# Designing a Minibinder Against a Ribosomal Protein S5 Domain 2-like Protein

Our target is the ribosomal protein S5 domain 2-like protein from Thiomonas.

Target sequence: MGLNDLRLAALRAADIDLSTVGEVMADQPISRSGTLHLEMLRQPEAFAAMFAARYAQQAEFRLHYRAAPTEWVQDASPASAQPRCWLGLVIPKKFCKPAVRRNLIKRVMRQALRELRLPSEAQMQAPVLMLRLTRKLPAEFRSARSPALLAYVQQAVNALLKSWIERTVVVTGRSAA

Starting binder sequence: QLSDEERQYLRAMLRRTLYDVVRRAREAGEPGAARYSEEEIEDELDDFFEWVIEQLEEYEAEQ

Backbone model:
């Protein structure tokens, strides 16, 4: 029970290689032109750095974003034409207690990112994103059936992703300005 | 599963990590870091701690 045992636990958290095999690989078979190749954040220090990153807020959701460090891009396999995107998702228990509901919200979040279409002329740095629920959902959705909850979350997350795109991605119409 | 003592130690380590990250971001002039209050950092520590616990539990379940 000593400090070395606790340091080993923290090192395991920092060195997890199986960072979402059951949640990411099993749930996202969709790959489309102009979409992002999602990688899940695995290391605690990388995740912690996202709290200090710039962010956009929409309703109960916050998206922190930054460009991936150069070493991440150099270490990643160049297997796909899609730009890479590293993703962290946080649905705190204090804002959504049932685990089934938290997992449902995370699935909607991941799917929104998989379906996100970039303008065909856009240039995008490989982004690192952290998407958080920052307060309880409105009371009408905390006990709502899945379709109403999904629609609310999807609409808010899509608006948030649009805001991120407008702030960070050069679009053909904007490049003339 | 981590004991209460192990959780407390892990949380203290993650707290230091998060405060160091925020401090370095402020020194670098990152706009997101300039508005952080201590209360907001503590809320984010809760989110960070829960995320780490989830990763550890998922890792152990797959072993």

Every structure here is a computed model, and every verdict on binding comes from scoring the interfaces in those models, not from a measurement.

## L18I, Y36I, E50Y and E58N

The first design carried four edits: L18I, Y36I, E50Y and E58N. Under them, the predicted affinity of this binder moved downward, so the start remained the running best. In the starting model, the binder's L18 and Y36 both lay against the target's F51, Y36 also hydrogen-bonded to F51's backbone, and E50 met P92 and K93. E58 touched nothing steadily. The new model was too uncertain to read contacts from. Isoleucine cannot make tyrosine's side-chain hydrogen bond, and tyrosine lacks glutamate's charge for K93; either may have hurt.

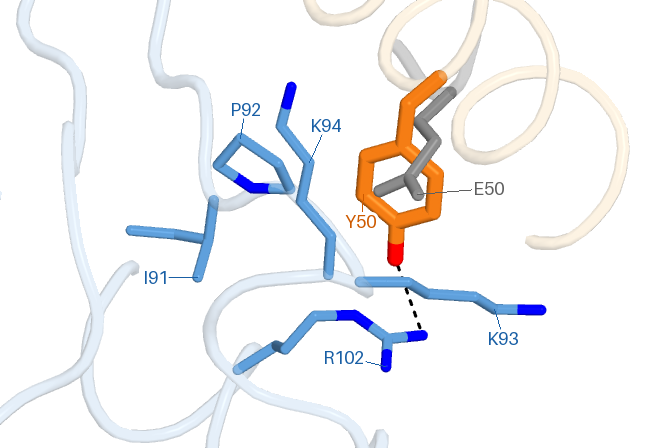
Close-up of E50Y, old side chain gray and new one orange, with target residues I91, P92, K93, K94 and R102 in blue. These views use one predicted model apiece and draw its polar contacts as dashes; some don't hold up in repeat predictions, and the text doesn't count them.

## M13I, L18A, V22A and E54S

Next came M13I, L18A, V22A and E54S, again on the start. Carrying them, the binder formed a predicted interaction weaker than that of the running best, which stayed put. M13 had rested on the target's A10, L18 on F51, and E54 had paired with K106 in a salt bridge; V22 had no steady contact. No replacement could be placed reliably. Alanine is smaller than leucine and serine carries no charge, so lost packing and a lost ion pair are both plausible reasons.

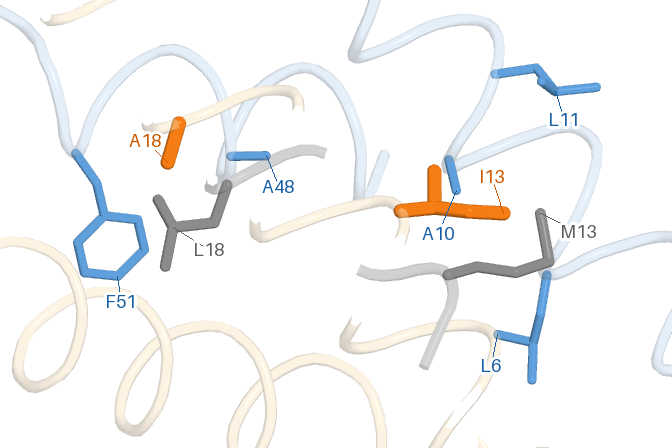
Close-up of M13I and L18A, with target residues L6, A10, L11, A48 and F51.

## W51M

Then a single edit, W51M, in the binder's third helix. What it did to predicted binding was weaken it, and the start was kept. W51 had spread over the target's L41, R42, Q43, P44 and F47. Where M51 would sit was unclear from the model. Since nothing else changed, the loss belongs to this swap, and the likely reason is that methionine has no broad aromatic face to cover so many neighbors.

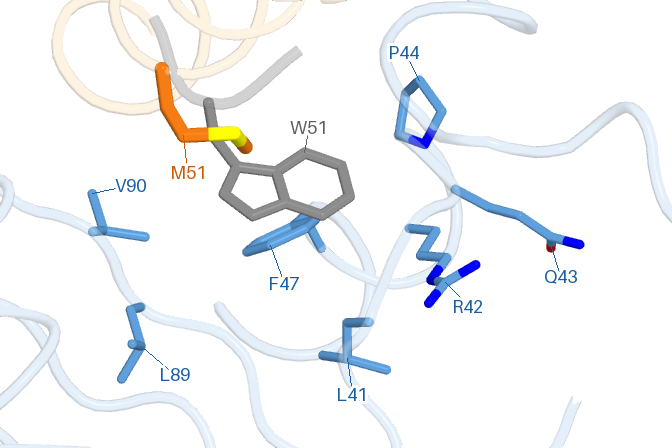
Close-up of W51M, with target residues L41, R42, Q43, P44, F47, L89 and V90.

## E54K

Another single edit, E54K, sat one helical turn further on. Carrying it, the binder was predicted to attach to the target less firmly, and the start still stood. E54 had formed a salt bridge with the target's K106. The model gave no dependable position for K54, but the charges suggest a reason: lysine facing lysine would swap attraction for repulsion.

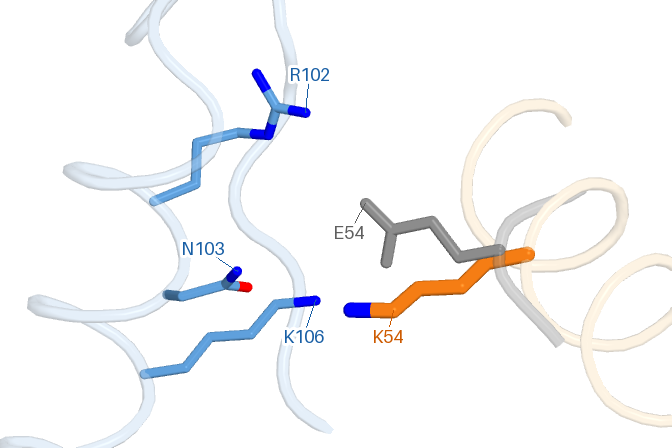
Close-up of E54K, with target residues R102, N103 and K106.

## D47I

D47I replaced an acid in the third helix with a greasy side chain. With this edit assessed, the binder was predicted to outperform the running best by a wide margin, and I47 was carried forward. D47 had touched the target's F51 and V90 and formed a salt bridge with R132. I47 gave those up and lay against P92 instead. The whole pose shifted: the binder's V22 gained F51, while M13 lost A10, F48 lost F51 and D43 lost its salt bridge with K94. The contact count alone doesn't explain so large a gain. One inference is that a hydrophobic side chain suits this greasy neighborhood better than a charged one, particularly as E44 still paired with R132.

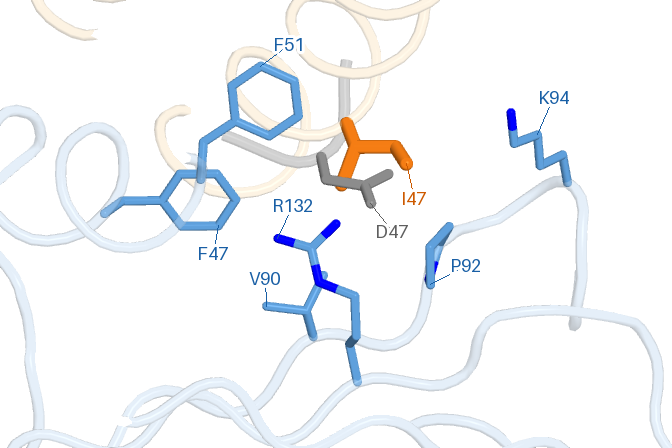
Close-up of D47I, with target residues F47, F51, V90, P92, K94 and R132.

## W51H

Back to position 51, now on the I47 design, with W51H. Compared with the running best, it was predicted to reduce affinity for the target greatly, so W51 stayed. Tryptophan had been covering the target's L41, R42, Q43 and F47; histidine's placement could not be trusted. Histidine is aromatic but smaller and more polar, so aromaticity alone seems not to be enough here.

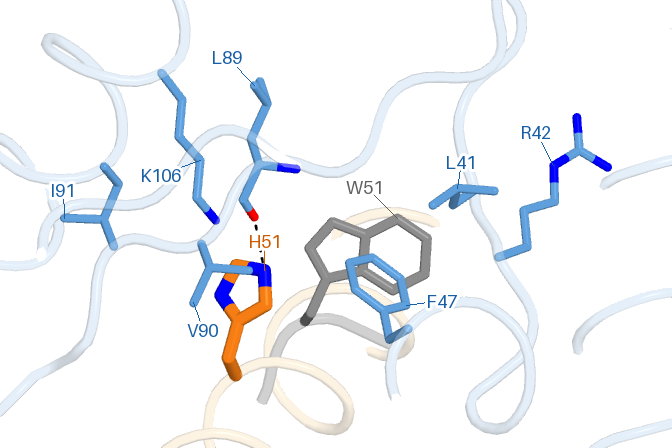
Close-up of W51H, with target residues L41, R42, F47, L89, V90, I91 and K106.

## L56I

L56I was a quiet swap near the end of the third helix. Under it, the predicted affinity of this binder hardly moved, and the running best was retained. L56 had only grazed the target's A10; I56 only grazed L6, while the binder's L2 picked up L6. Two greasy side chains of equal size at the fringe probably have little to tell them apart.

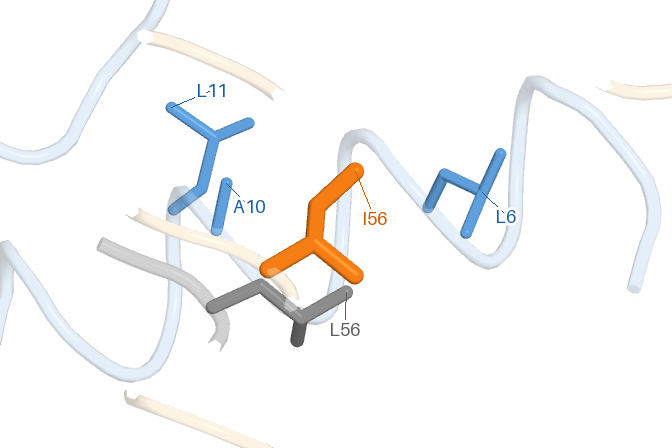
Close-up of L56I, with target residues L6, A10 and L11.

## L2N, L18N, A33G and E54Q

This design combined L2N, L18N, A33G and E54Q. Carrying them, the binder formed a predicted interaction far weaker than that of the running best, and none was kept. L18 had been packed against the target's A48 and F51, A33 against A52, and E54 had been paired with K106. L2 had no steady contact. The new side chains could not be placed with confidence. Polar asparagine is a poor match for F51, and glutamine has no charge for K106, though the four effects can't be separated.

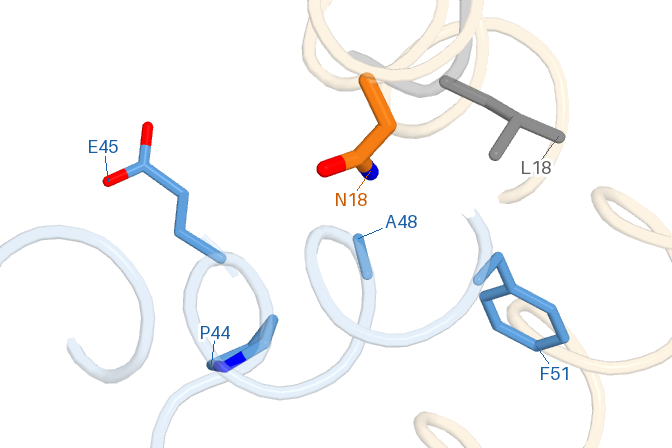
Close-up of L18N, with target residues P44, E45, A48 and F51.

## T17I, V21Q, V22I and E62S

Three first-helix edits, T17I, V21Q and V22I, came with E62S near the tail. What they did to predicted binding was strengthen it, and all four were carried forward. I17 kept the target's E45, and Q21 kept A48 and A49. I22 gave up F51 for a slight touch on A52, and S62 lost a salt bridge with R42. Elsewhere, the binder's I47 and F48 both gained F51, while V52 lost P44. The fuller packing around F51 may be what helped, but no single edit can claim it.

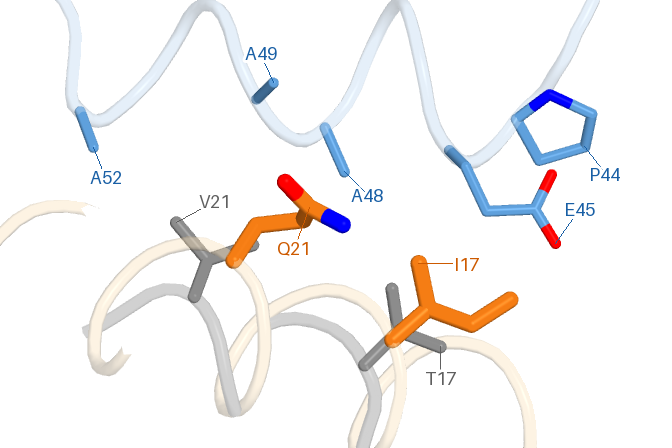
Close-up of V21Q and T17I, with target residues P44, E45, A48, A49 and A52.

## L18E, D43Q, E44A and E58Q

On that new running best came L18E, D43Q, E44A and E58Q. Carrying them, the binder was predicted to attach to the target far less firmly, so they were dropped. L18 had packed on the target's A48 and F51. E44 had touched F51 and held a salt bridge with R132, D43 had brushed K94, and E58 had made no steady contact. The variant's own contacts were unreadable. The set puts a charge where grease had been and removes acids near basic residues, which may explain the drop jointly.

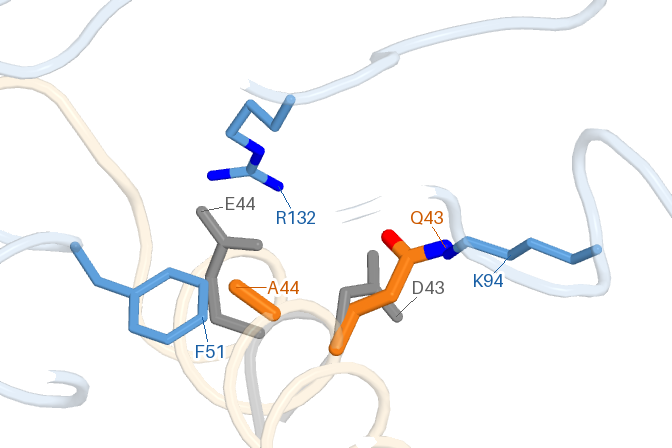
Close-up of E44A and D43Q, with the variant laid onto the earlier design's pose and target residues F51, K94 and R132 shown.

## Q1G

Q1G changed only the binder's first residue. With it assessed, the binder was predicted to perform like the running best, which was left unchanged. Neither Q1 nor G1 had a steady contact with the target, so a flat result is what one would expect.

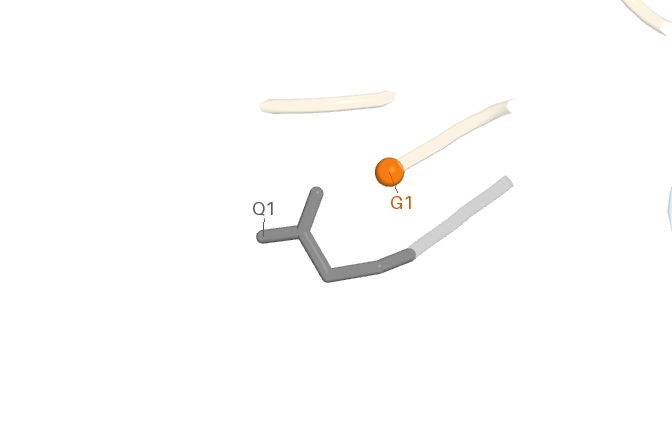
Close-up of Q1G, where no target residue is close enough to be drawn.

## Q1G, G32A, S37T and E44D

Q1G returned, now with G32A, S37T and E44D. Compared with the running best, the set was predicted to enhance affinity for the target, and all four were carried forward. A32 packed on the target's R54, where G32 had only skimmed A52 and A53. D44 kept both F51 and the salt bridge with R132. T37, like S37, touched nothing steadily. The binder's E30 gained a salt bridge with R54; Y36 gained A52 but lost its hydrogen bond to F51's backbone. Q1G had been neutral alone, so the gain probably lies among the others, perhaps in the new contacts at R54.

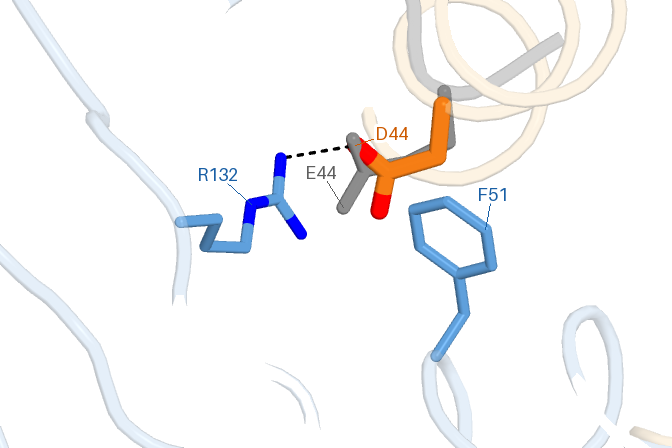
Close-up of E44D, with target residues F51 and R132.

## I17W, Q21R, I22G and D44E

The next set was I17W, Q21R, I22G and D44E. Under it, the predicted affinity of this binder moved sharply downward, and the running best held. I17 had packed on the target's E45, Q21 on A48 and A49, and I22 had lightly met A52. D44 had touched F51 and paired with R132. None of the new contacts could be read with confidence. E44 had served in earlier running bests, so suspicion falls more on the first helix, where bulky tryptophan and charged arginine may fit poorly beside small alanines.

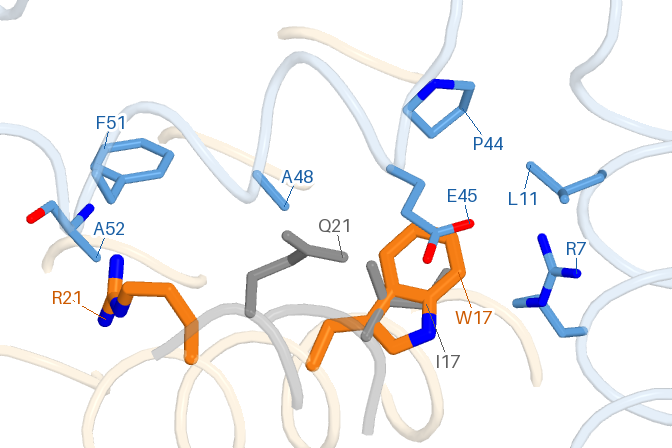
Close-up of I17W and Q21R, with target residues R7, L11, P44, E45, A48, F51 and A52.

## Y9W, Q21V, A25Y and Q55N

Here the edits were Y9W, Q21V, A25Y and Q55N. Carrying them, the binder formed a predicted interaction weaker than that of the running best, which stayed in place. W9 lost Y9's packing on the target's R7. V21 still met A48 and A49. Y25 gained A49, A52 and A53 plus a hydrogen bond to R66, N55 merely grazed R42, and the binder's V52 gained P44. On contacts alone this looks like a net gain, so they don't explain the result.

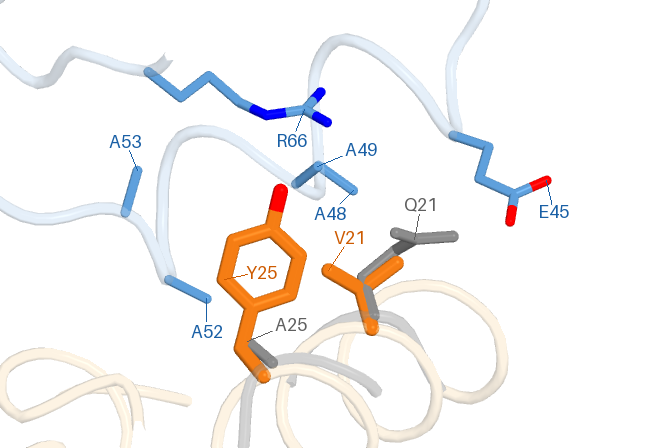
Close-up of Q21V and A25Y, with target residues E45, A48, A49, A52, A53 and R66.

## E5L, R16Y, L18F and A25I

E5L, R16Y, L18F and A25I all fell in the first helix. What they did to predicted binding was leave it much as it was, and the running best was kept. F18 held the target's A48 and F51 just as L18 had. L5 packed on L3, I25 on A49 and A52, and Y16 touched nothing steadily. Elsewhere, the binder's Q21 gained E45, and A33 gained packing and a backbone hydrogen bond with A52. Why the extra contacts brought no gain is unclear, but a large greasy residue at 18 looks tolerable.

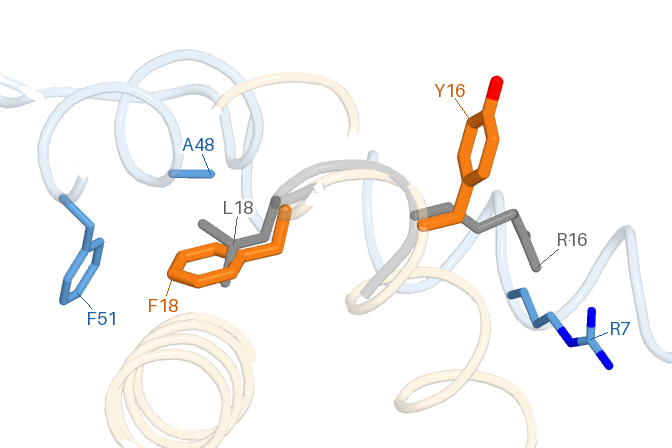
Close-up of L18F and R16Y, with target residues R7, A48 and F51.

## E30W, A32V, Y36F and Y59W

Then came E30W, A32V, Y36F and Y59W. Carrying them, the binder was predicted to attach to the target with about equal firmness, so nothing was carried forward. W30 traded the salt bridge with the target's R54 for packing on A52, A53 and R66. V32 kept R54 and added A52, A53 and Y55. F36 kept F51 and A52, and W59 moved from L18 to A9. Lost charge pairing and added packing may have offset each other.

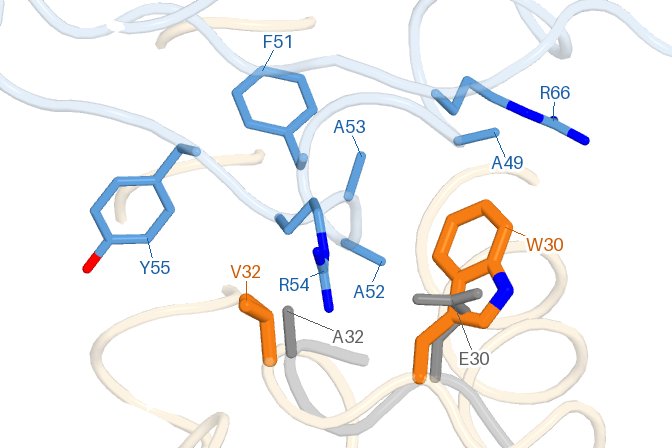
Close-up of A32V and E30W, with target residues A49, F51, A52, A53, R54, Y55 and R66.

## L10M, Q21L, Y36R and E50T

This design carried L10M, Q21L, Y36R and E50T. With them assessed, the binder was predicted to underperform the running best by a wide margin, and the edits were set aside. T50 lost both the packing on the target's K93 and the hydrogen bond to its backbone. R36 bonded to F51's backbone but lost the packing on F51 and A52. L21 kept only A48, and M10 barely met A10. The binder's I17 lost E45 and E30 lost R54, although D43 regained K94 and I47 gained V90 and R132. Swapping an aromatic and an acid for side chains that packed less is a plausible joint cause.

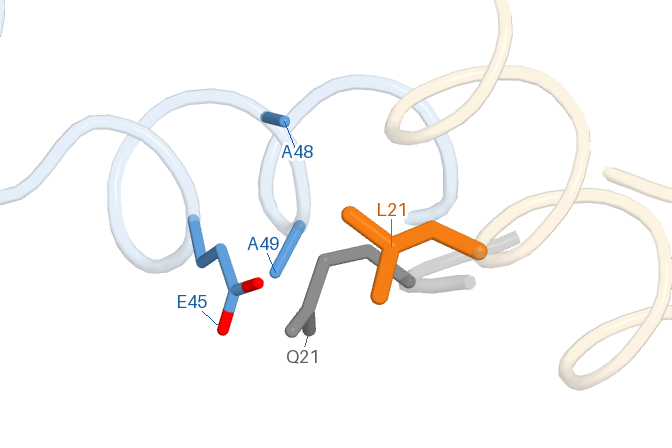
Close-up of Q21L, with target residues E45, A48 and A49.

## The final design

The overall best is the design that took in Q1G, G32A, S37T and E44D, on top of D47I and the T17I, V21Q, V22I and E62S set. It was predicted to bind far better than the start.

Final binder sequence: GLSDEERQYLRAMLRRILYDQIRRAREAGEPAAARYTEEEIEDDLDIFFEWVIEQLEEYEASQ

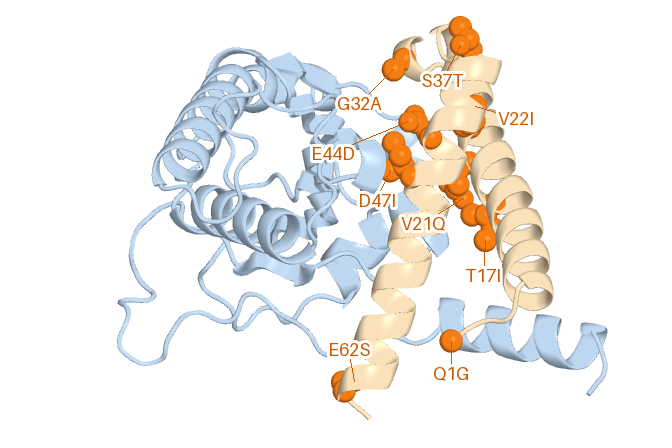
The whole final complex, target pale blue and binder pale orange, with side chains that differ from the start as orange spheres.

## What this target wants from a binder

The predictions favor a third helix that mixes grease with acid. Position 51 wants tryptophan over the target's L41, R42 and F47; methionine and histidine each fell short alone. Position 47 favors isoleucine over aspartate, near F51 and P92. Position 54 wants glutamate for K106, since lysine alone weakened the prediction. An acid at 44, for R132, and glutamate at 50, for K93, also look valuable, though their replacements were tried only in company.

On the first helix, position 18 favors leucine, with phenylalanine apparently tolerated, against A48 and F51. Sets that put isoleucine, alanine, asparagine or glutamate there all fared worse. Glutamine at 21 sits in the best design beside A48 and A49, but its own share is unproven. Position 36, in a loop, seems to want an aromatic ring against F51 and A52: phenylalanine came through in a neutral set, while isoleucine and arginine sat in losing ones.

What to avoid, on these predictions, is polar or charged groups facing F51, positive charge facing K106, and small replacements for the tryptophan. Contact counts deserve caution too, since some designs gained contacts without any predicted gain in binding.